# An antibody Fv against a HEPN domain protein

How can an antibody cover exposed aromatic rings while satisfying the charged and polar groups around them? That is the problem posed by this site on a HEPN domain-containing protein from Gammaproteobacteria, where phenylalanines on helices lie among lysines, carboxylates and loop backbone. Burying a ring is generally favorable, but a polar group taken out of water needs a new partner.

Target sequence: MAEASMHPNEFIAKHIKATLEKEQFPDHAISLGVAEAKRHFDRTPSFAKGKVFDECLKAARAVAKIAKKAVSAKKTKP

Starting Fv: VH: QVQLQESGPGLVKPSQTLSLTCSFSGFDLTSGGTAFGWIRQPSGKGLEWLAHININGAEEYNPSLKSRLTISKDTSKNQVSLKITSVTAADTAVYFCAHFNLNLQAFDYWGQGTLVTVSS VL: DIQMTQSTSSLSASVGDRVTITCRASQSIGHSLNWYQQKPGKAVKLLIYYASTLQSGVPSRFSGSGSGTDYTLTISSLQQEDFATYFCQQPYDTPLTFGQGTKLEIK

Backbone model:
């Protein structure tokens, strides 16, 4: 039998997306942040108990902040 | 001191719309980890999840009922509401409001429930 | 949809007994399994989340175990106040679904 794995919880991803939207991140940063939250959820063998959403949101925010900053730094015309 | 209280019509006629309101207090609404949902229990039967809504607006519905359900929130009144259209006798149940804690992934606080009977 | 099955609908035991209630999921849900206690006239109470983590304020005589498809709730020394119906529930995927319940009767 294959190792038990959790399917991505689309509900938690949806709530993370809504939170990043309220925090006014740009769309591409939100997409990258949500993807990171799903990956973090799937790859974490043990969350801190009672902290699943907070840990996934922290991971999502970290990626979203980097993505936002990278776009701001690269405003150059071809 | 968290509180949840359901309010409903008691009796609804077939084909009408059932409207339920949940008044809540004592929850930290500044986190994205707070959601409120509706679960129902027909007499002598199990529990059926209907819908939930995050305080930031994300909604989920039981797919088998989605065409008849609308969940909404009114943050100014600390309320979450559910509408069920085109009710039949199969909708007779005790309706519970509950807080879904996204960090626990569980319904950690429940109201006491309100009975709704669908009858001619 | 993920079906949750509690094969025992009613169970009788005496104060002081060790009681085990079982729950099976129709597919693997990892550790995403909650247990609730329902008593007549009272709000439903969360006992255990994430298969084995005890909710704050729940007596230590309650414990949960299992993973994948098979889960148990154990009461190590049954008390008079533990007369209730117990439900398992999965938050792994929508629709969120509950077991049919196991009614614990104290003799």

Every structure and effect on binding described here is computed rather than measured. Binder residues are marked VH or VL and numbered sequentially along each chain; unmarked residues are the target's. Each mutant is compared with the baseline, the best design up to that point.

## The VH loops along the target helices

Does the mutant with VH Gly32Ile and VH Glu59Ala gain or lose affinity? It is predicted to lose affinity. In the baseline, VH Gly32 of CDR-H1 grazes Thr19 and Phe53, and VH Glu59 of CDR-H2 makes a backbone hydrogen bond to Lys14. The mutant cannot be placed reliably, so contacts do not explain the loss. Neither edit is kept.

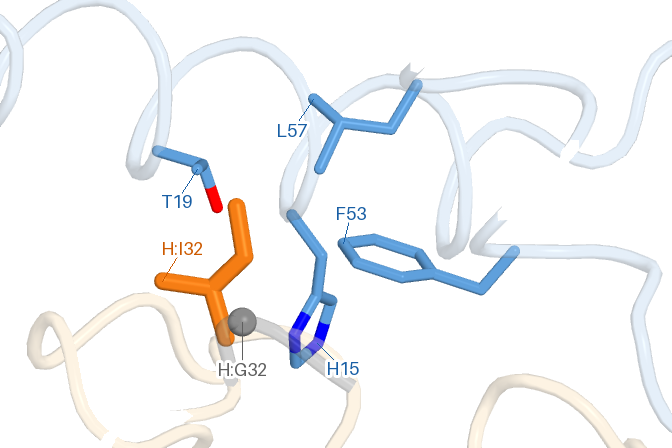
VH Gly32Ile laid onto the earlier pose near His15, Thr19, Phe53 and Leu57, with the old side chain gray, the new one orange and target residues blue. Here and below, any dashes link polar atoms that lie close in one sampled model; the description keeps to bonds found in a majority of the models.

Is binding enhanced by VH Asn56Gln with VH Leu104Gly? No, predicted binding is diminished, and the baseline stands. VH Asn56 hydrogen-bonds to Thr19 and rests against Lys22, while VH Leu104 of CDR-H3 only brushes Gly50. A longer amide or a more flexible loop could be responsible, but the mutant's position is too uncertain to tell.

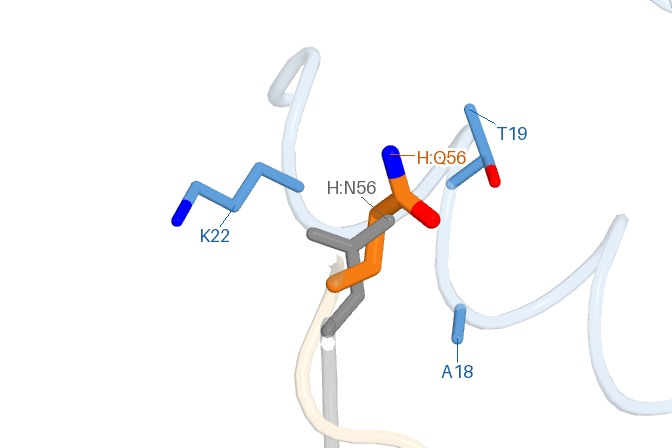
VH Asn56Gln with Ala18, Thr19 and Lys22.

How does VH Gly33Ser alter the interaction? The modelled interaction is enhanced, and the edit is carried forward. Glycine at this CDR-H1 position scarcely reaches Phe53, whereas serine sits against it, plausibly filling a small gap. Elsewhere, VH Asn56 gains contact with Ala18 and VL Tyr92 loses its packing against His7.

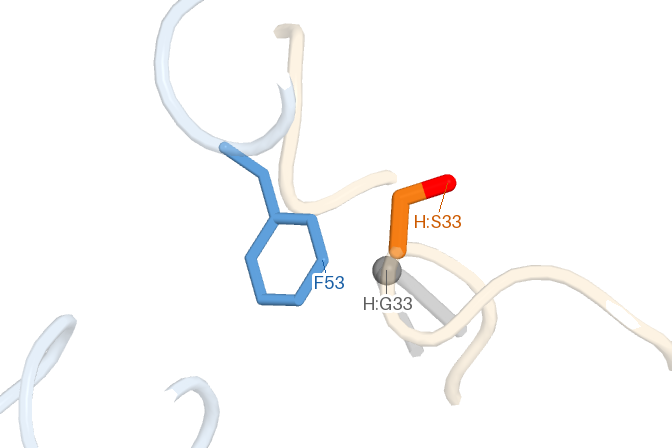
VH Gly33Ser beside Phe53.

Does VH Glu59Trp raise or lower affinity? It lowers the computed affinity and is dropped. The backbone hydrogen bond to Lys14 gives way to a glancing contact, and VH Asn56 loses its packing against Ala18, Thr19 and Lys22. The bulky indole may disturb how CDR-H2 lies along the helix.

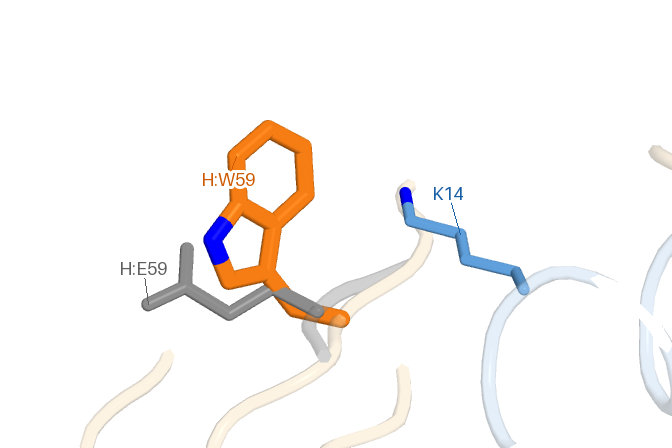
VH Glu59Trp beside Lys14.

Does VH Glu60Phe enhance binding? Yes, predicted binding is enhanced, and this mutant becomes the baseline. The CDR-H2 glutamate forms a salt bridge with Lys14; phenylalanine gives that up and lies against both Lys14 and His15. A ring may suit the lysine's hydrocarbon stem and the neighboring imidazole better than a charge does.

The pose also shifts, so the gain need not be local. VL Ser32 and VL Tyr92 gain hydrogen bonds to Asn9 and the Pro8 backbone, respectively, while VH Ser33, VH Asn54 and VH Asn56 lose some packing.

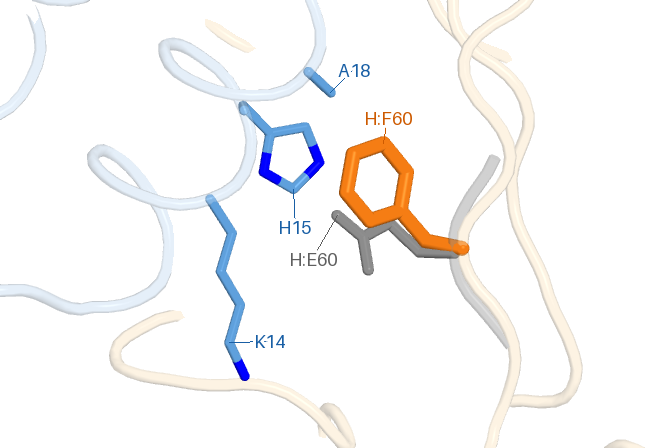
VH Glu60Phe with Lys14, His15 and Ala18, the old binder laid onto the new pose.

What does VH Leu102Met do to the interaction? It diminishes the modelled interaction, so leucine stays. From CDR-H3, leucine touches Phe11, His15 and Phe53, but methionine misses Phe11. The branched side chain seems to fit this aromatic cluster better than a flexible, linear one.

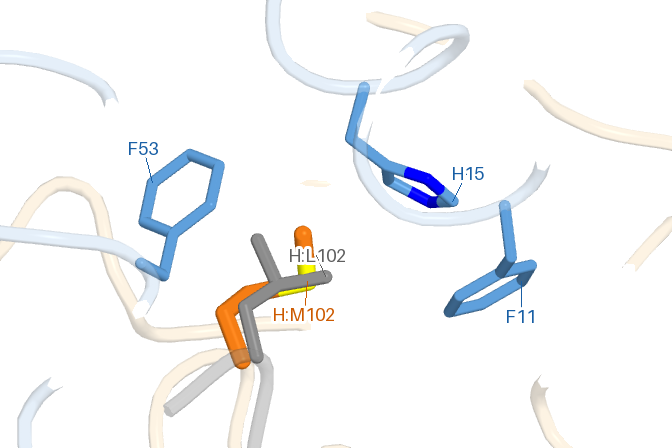
VH Leu102Met among Phe11, His15 and Phe53.

## VH and VL around the rim

Is affinity gained or lost with VH Asn54Gln and VL Pro91Ala? A gain is predicted, and both edits are kept. VH Asn54 has no steady partner, whereas the longer glutamine reaches His15 and hydrogen-bonds to Thr19. In CDR-L3, proline skims Asn9 and Phe11, while alanine makes a backbone hydrogen bond to Asn9. VL Tyr50 also picks up Phe41. Either edit could account for the gain.

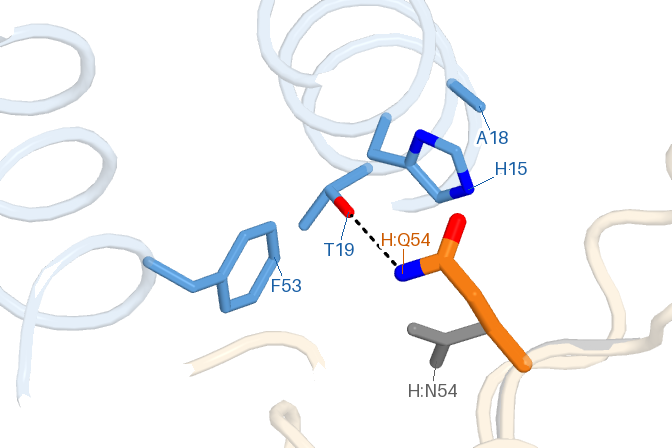
VH Asn54Gln with His15, Ala18, Thr19 and Phe53.

Is binding enhanced by VH Gly32Pro with VL His31Asp? Yes, computed binding is enhanced, and both join the baseline. Proline meets Leu57, where glycine only grazes Phe53. In CDR-L1, aspartate hydrogen-bonds to Ser46, replacing a histidine with no stable contact. VH Asn56 gains Lys22 and VH Phe60 gains Ala18, although the bond from VL Ala91 to Asn9 disappears. A stiffer loop and a new polar partner may both help, but their shares cannot be separated.

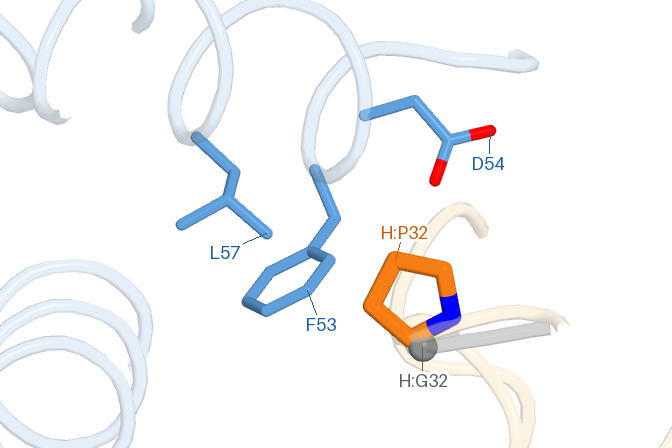
VH Gly32Pro with Phe53, Asp54 and Leu57.

How do VH Ala58Ser and VL Ser32Thr alter the interaction? They leave the predicted interaction essentially unaltered and are not adopted. Either residue at VH 58 makes only marginal contact with Ala18 and Lys22. VL Thr32 trades serine's hydrogen bond to Asn9 for packing against Phe41, which may also offset the loss of the VH Phe60 contact with Ala18 and the VH Gln105 bond to Asn9.

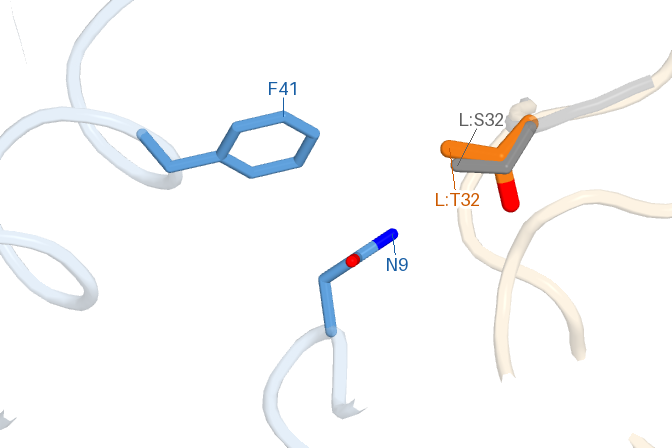
VL Ser32Thr with Asn9 and Phe41.

## The target's phenylalanines and nearby loops

Does the VH Leu102Tyr mutant gain or lose affinity? It is expected to lose affinity and is set aside. Tyrosine still touches Phe11, His15 and Phe53, but CDR-H2 suffers: VH Gln54 loses its packing against His15, VH Asn56 its bond to Thr19, and VH Phe60 its contact with Lys14. The larger ring may crowd the neighboring loop away from the helix.

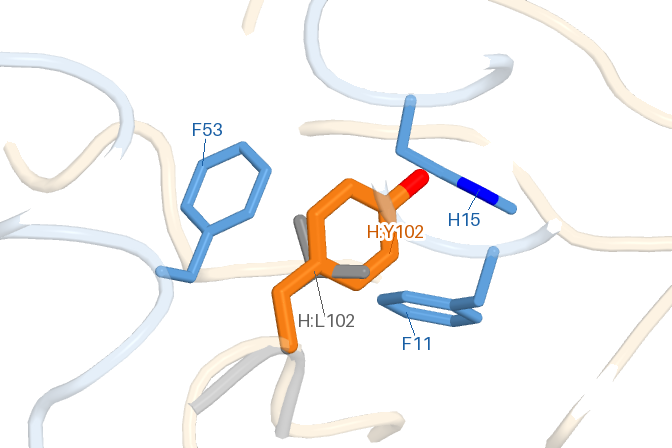
VH Leu102Tyr among Phe11, His15 and Phe53.

Do VL Tyr50Trp and VL Tyr92Leu enhance binding? No, modelled binding is about the same, and the baseline holds. In CDR-L2, tryptophan retains Phe41 and Lys49, adding Val52 and a hydrogen bond to the Lys49 backbone, while VL Asp31 gains a salt bridge to Lys49. VL Leu92 keeps Asn9 and the backbone pairing with Glu10 and Phe11, but loses tyrosine's hold on His7 and Pro8. The gains and losses may cancel.

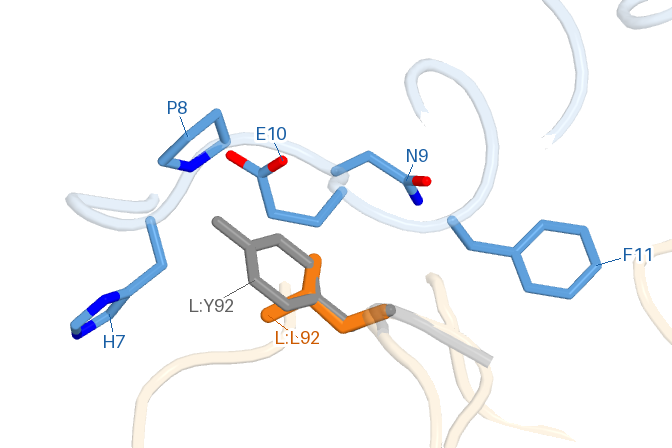
VL Tyr92Leu along the target segment from His7 to Phe11.

What effect does VH Ser33Asn have on the interaction? The computed interaction hardly changes, so serine remains. In this baseline, serine only brushes Phe53 and Asp54; asparagine fits against both and hydrogen-bonds to Asp54. However, VH Phe60 loses Ala18 and VH Asn103 loses its packing against Phe53, perhaps offsetting the local gain.

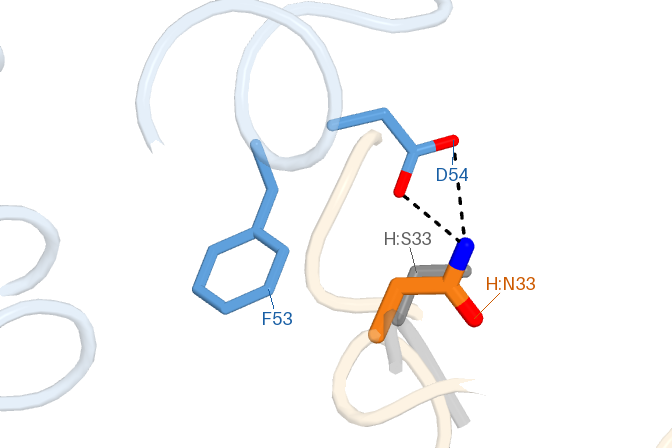
VH Ser33Asn with Phe53 and Asp54.

Does affinity rise or fall with VH Ser33Leu and VL Thr94Glu? Predicted affinity falls sharply, and both edits are discarded. Leucine settles against Phe53, and the CDR-L3 glutamate contacts Phe11 and Lys14, turning threonine's hydrogen bond to Lys14 into a salt bridge. Despite other added contacts, VH Pro32 loses Leu57, VH Gln54 its bond to Thr19, and VH Phe60 its contact with Ala18. Crowding by leucine or burial of a charge beside Phe11 could be costly, but neither is tested alone.

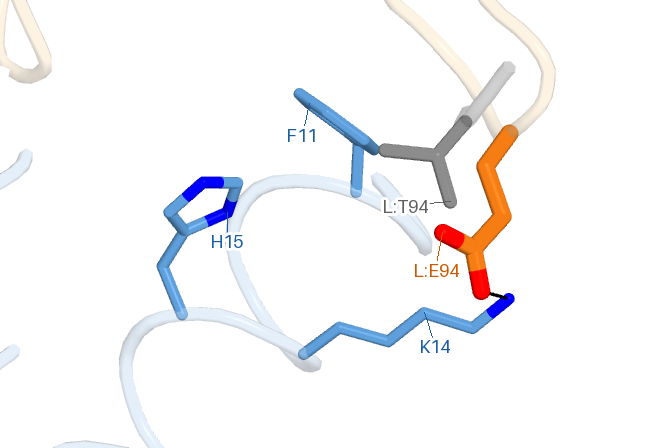
VL Thr94Glu with Phe11, Lys14 and His15.

Is binding enhanced by VH Phe60Pro with VH Asn103Trp? No, predicted binding is greatly diminished, and neither is kept. VH Phe60 covers Lys14, His15 and Ala18. VH Asn103 nestles against Gly50, Lys51 and Phe53, hydrogen-bonding to Asp54 and to the backbone from Val52 to Asp54. Proline lacks the ring's reach, and tryptophan is unlikely to reproduce the amide's bonds, but the mutant has no dependable placement in which to check either idea.

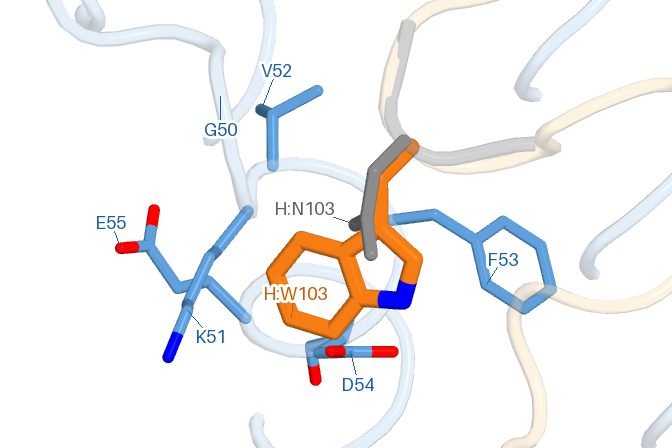
VH Asn103Trp laid onto the earlier pose beside target residues Gly50 to Glu55.

## CDR-L3 and the neighboring VH loops

How do VH Gln54Leu and VL Thr94Leu alter the interaction? The modelled interaction is about the same, so the baseline stays. VH Leu54 keeps His15 but cannot hydrogen-bond to Thr19, and VL Leu94 exchanges the bond to Lys14 for packing against Lys14 and His15. Nonpolar contact may compensate for the lost polar bonds.

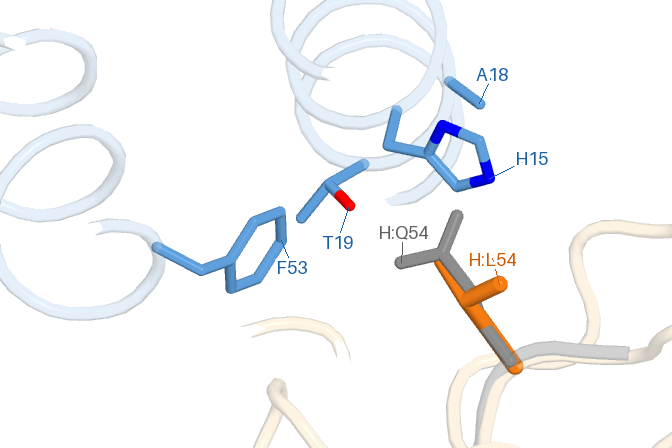
VH Gln54Leu with His15, Ala18, Thr19 and Phe53.

Does the mutant with VL Tyr92His and VL Leu96Phe gain or lose affinity? Neither; predicted affinity is roughly conserved, and the edits are left behind. Histidine keeps Asn9 and the backbone bond to Phe11, but gives up His7, Pro8 and the backbone bond to Glu10. Phenylalanine touches Phe11 as leucine does. With VH Asn103 and VH Gln105 also losing contacts, the structure does not explain the even result.

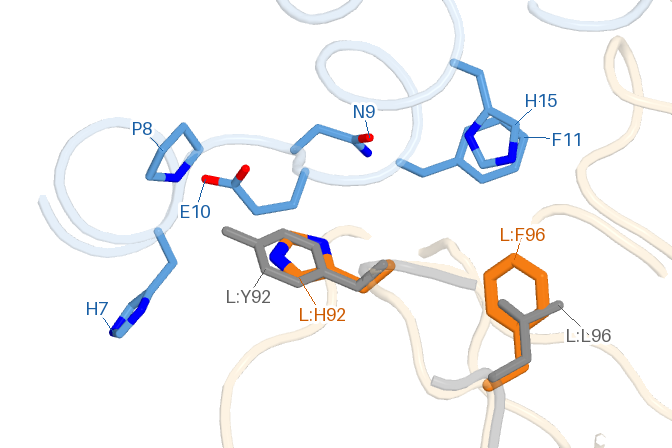
VL Tyr92His and VL Leu96Phe with His7 to Phe11 and His15.

Do VH Gln105Ala and VL Thr94Leu enhance binding? No, computed binding is essentially unaltered, and neither is adopted. In CDR-H3, alanine retains Phe11 but loses glutamine's contact with Phe41 and its bond to Asn9, and VH Asn103 loses packing against Phe53. VL Leu94 again lies against Lys14 and His15 in place of a hydrogen bond. Either the glutamine contributes little or the leucine makes up for it.

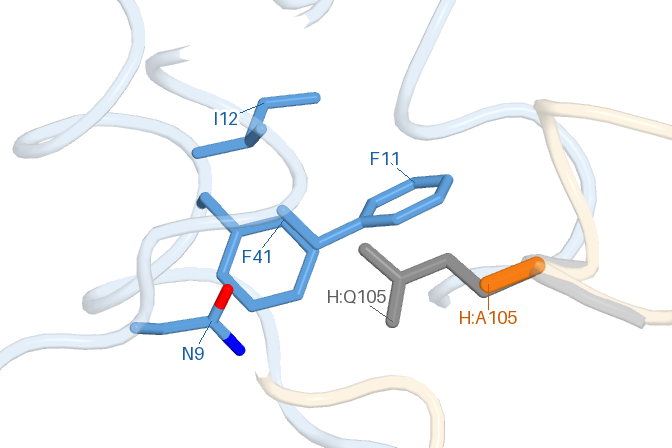
VH Gln105Ala with Asn9, Phe11, Ile12 and Phe41.

How does VH Phe60Ile change the interaction? The predicted interaction is diminished, so phenylalanine stays. Isoleucine contacts Lys14 and His15 but falls short of Ala18. Although VH Ala58 picks up Ala18 and other contacts form, VH Asn56 loses Lys22, VH Leu102 loses Phe11, and VH Gln105 loses its bond to Asn9. The ring's flat shape and reach appear to matter beyond hydrophobicity alone.

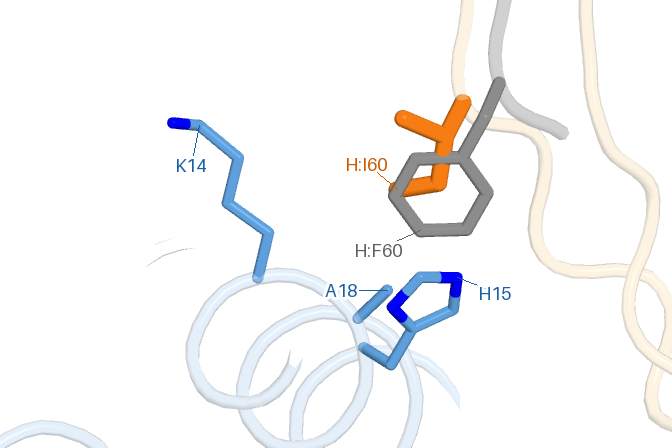
VH Phe60Ile with Lys14, His15 and Ala18.

## The whole interface

The best design of the series carries VH Gly32Pro, VH Gly33Ser, VH Asn54Gln, VH Glu60Phe, VL His31Asp and VL Pro91Ala. It is predicted to bind far better than the start, with a confidently modelled interface.

Its sequence: VH: QVQLQESGPGLVKPSQTLSLTCSFSGFDLTSPSTAFGWIRQPSGKGLEWLAHIQINGAEFYNPSLKSRLTISKDTSKNQVSLKITSVTAADTAVYFCAHFNLNLQAFDYWGQGTLVTVSS VL: DIQMTQSTSSLSASVGDRVTITCRASQSIGDSLNWYQQKPGKAVKLLIYYASTLQSGVPSRFSGSGSGTDYTLTISSLQQEDFATYFCQQAYDTPLTFGQGTKLEIK

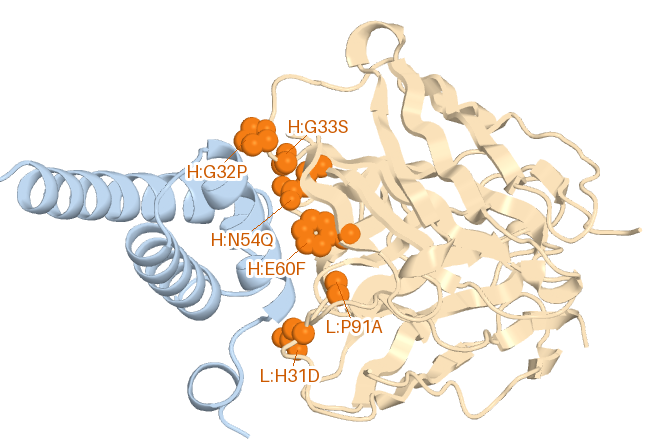
The whole final complex, with the target pale blue, the binder pale orange and side chains that differ from the start as orange spheres.

What does this target want from a binder? The predictions favor well-fitted nonpolar side chains at the center: leucine at VH 102 among Phe11, His15 and Phe53, and phenylalanine at VH 60 across Lys14, His15 and Ala18. VH Phe100 and VL Leu96 add cover for Phe11.

Around them, the favored design supplies polar partners. VH Asn103 bonds to the backbone from Val52 to Asp54, the amides at VH 54 and VH 56 meet Thr19, VL Tyr92 follows the backbone from His7 to Phe11, and VL Asp93 pairs with Lys14. Serine or asparagine suits VH 33. VH Gln54 with VL Ala91, and VH Pro32 with VL Asp31, are supported only as pairs, while VL 92 and leucine at VL 94 show some room for variation in combined mutants.

The predictions disfavor methionine or tyrosine at VH 102, glutamate or isoleucine at VH 60, and tryptophan at VH 59. The largest computed losses come from VH Leu33 with VL Glu94, and from VH Pro60 with VH Trp103. A new hydrogen bond or salt bridge is best weighed against what the neighboring loops give up.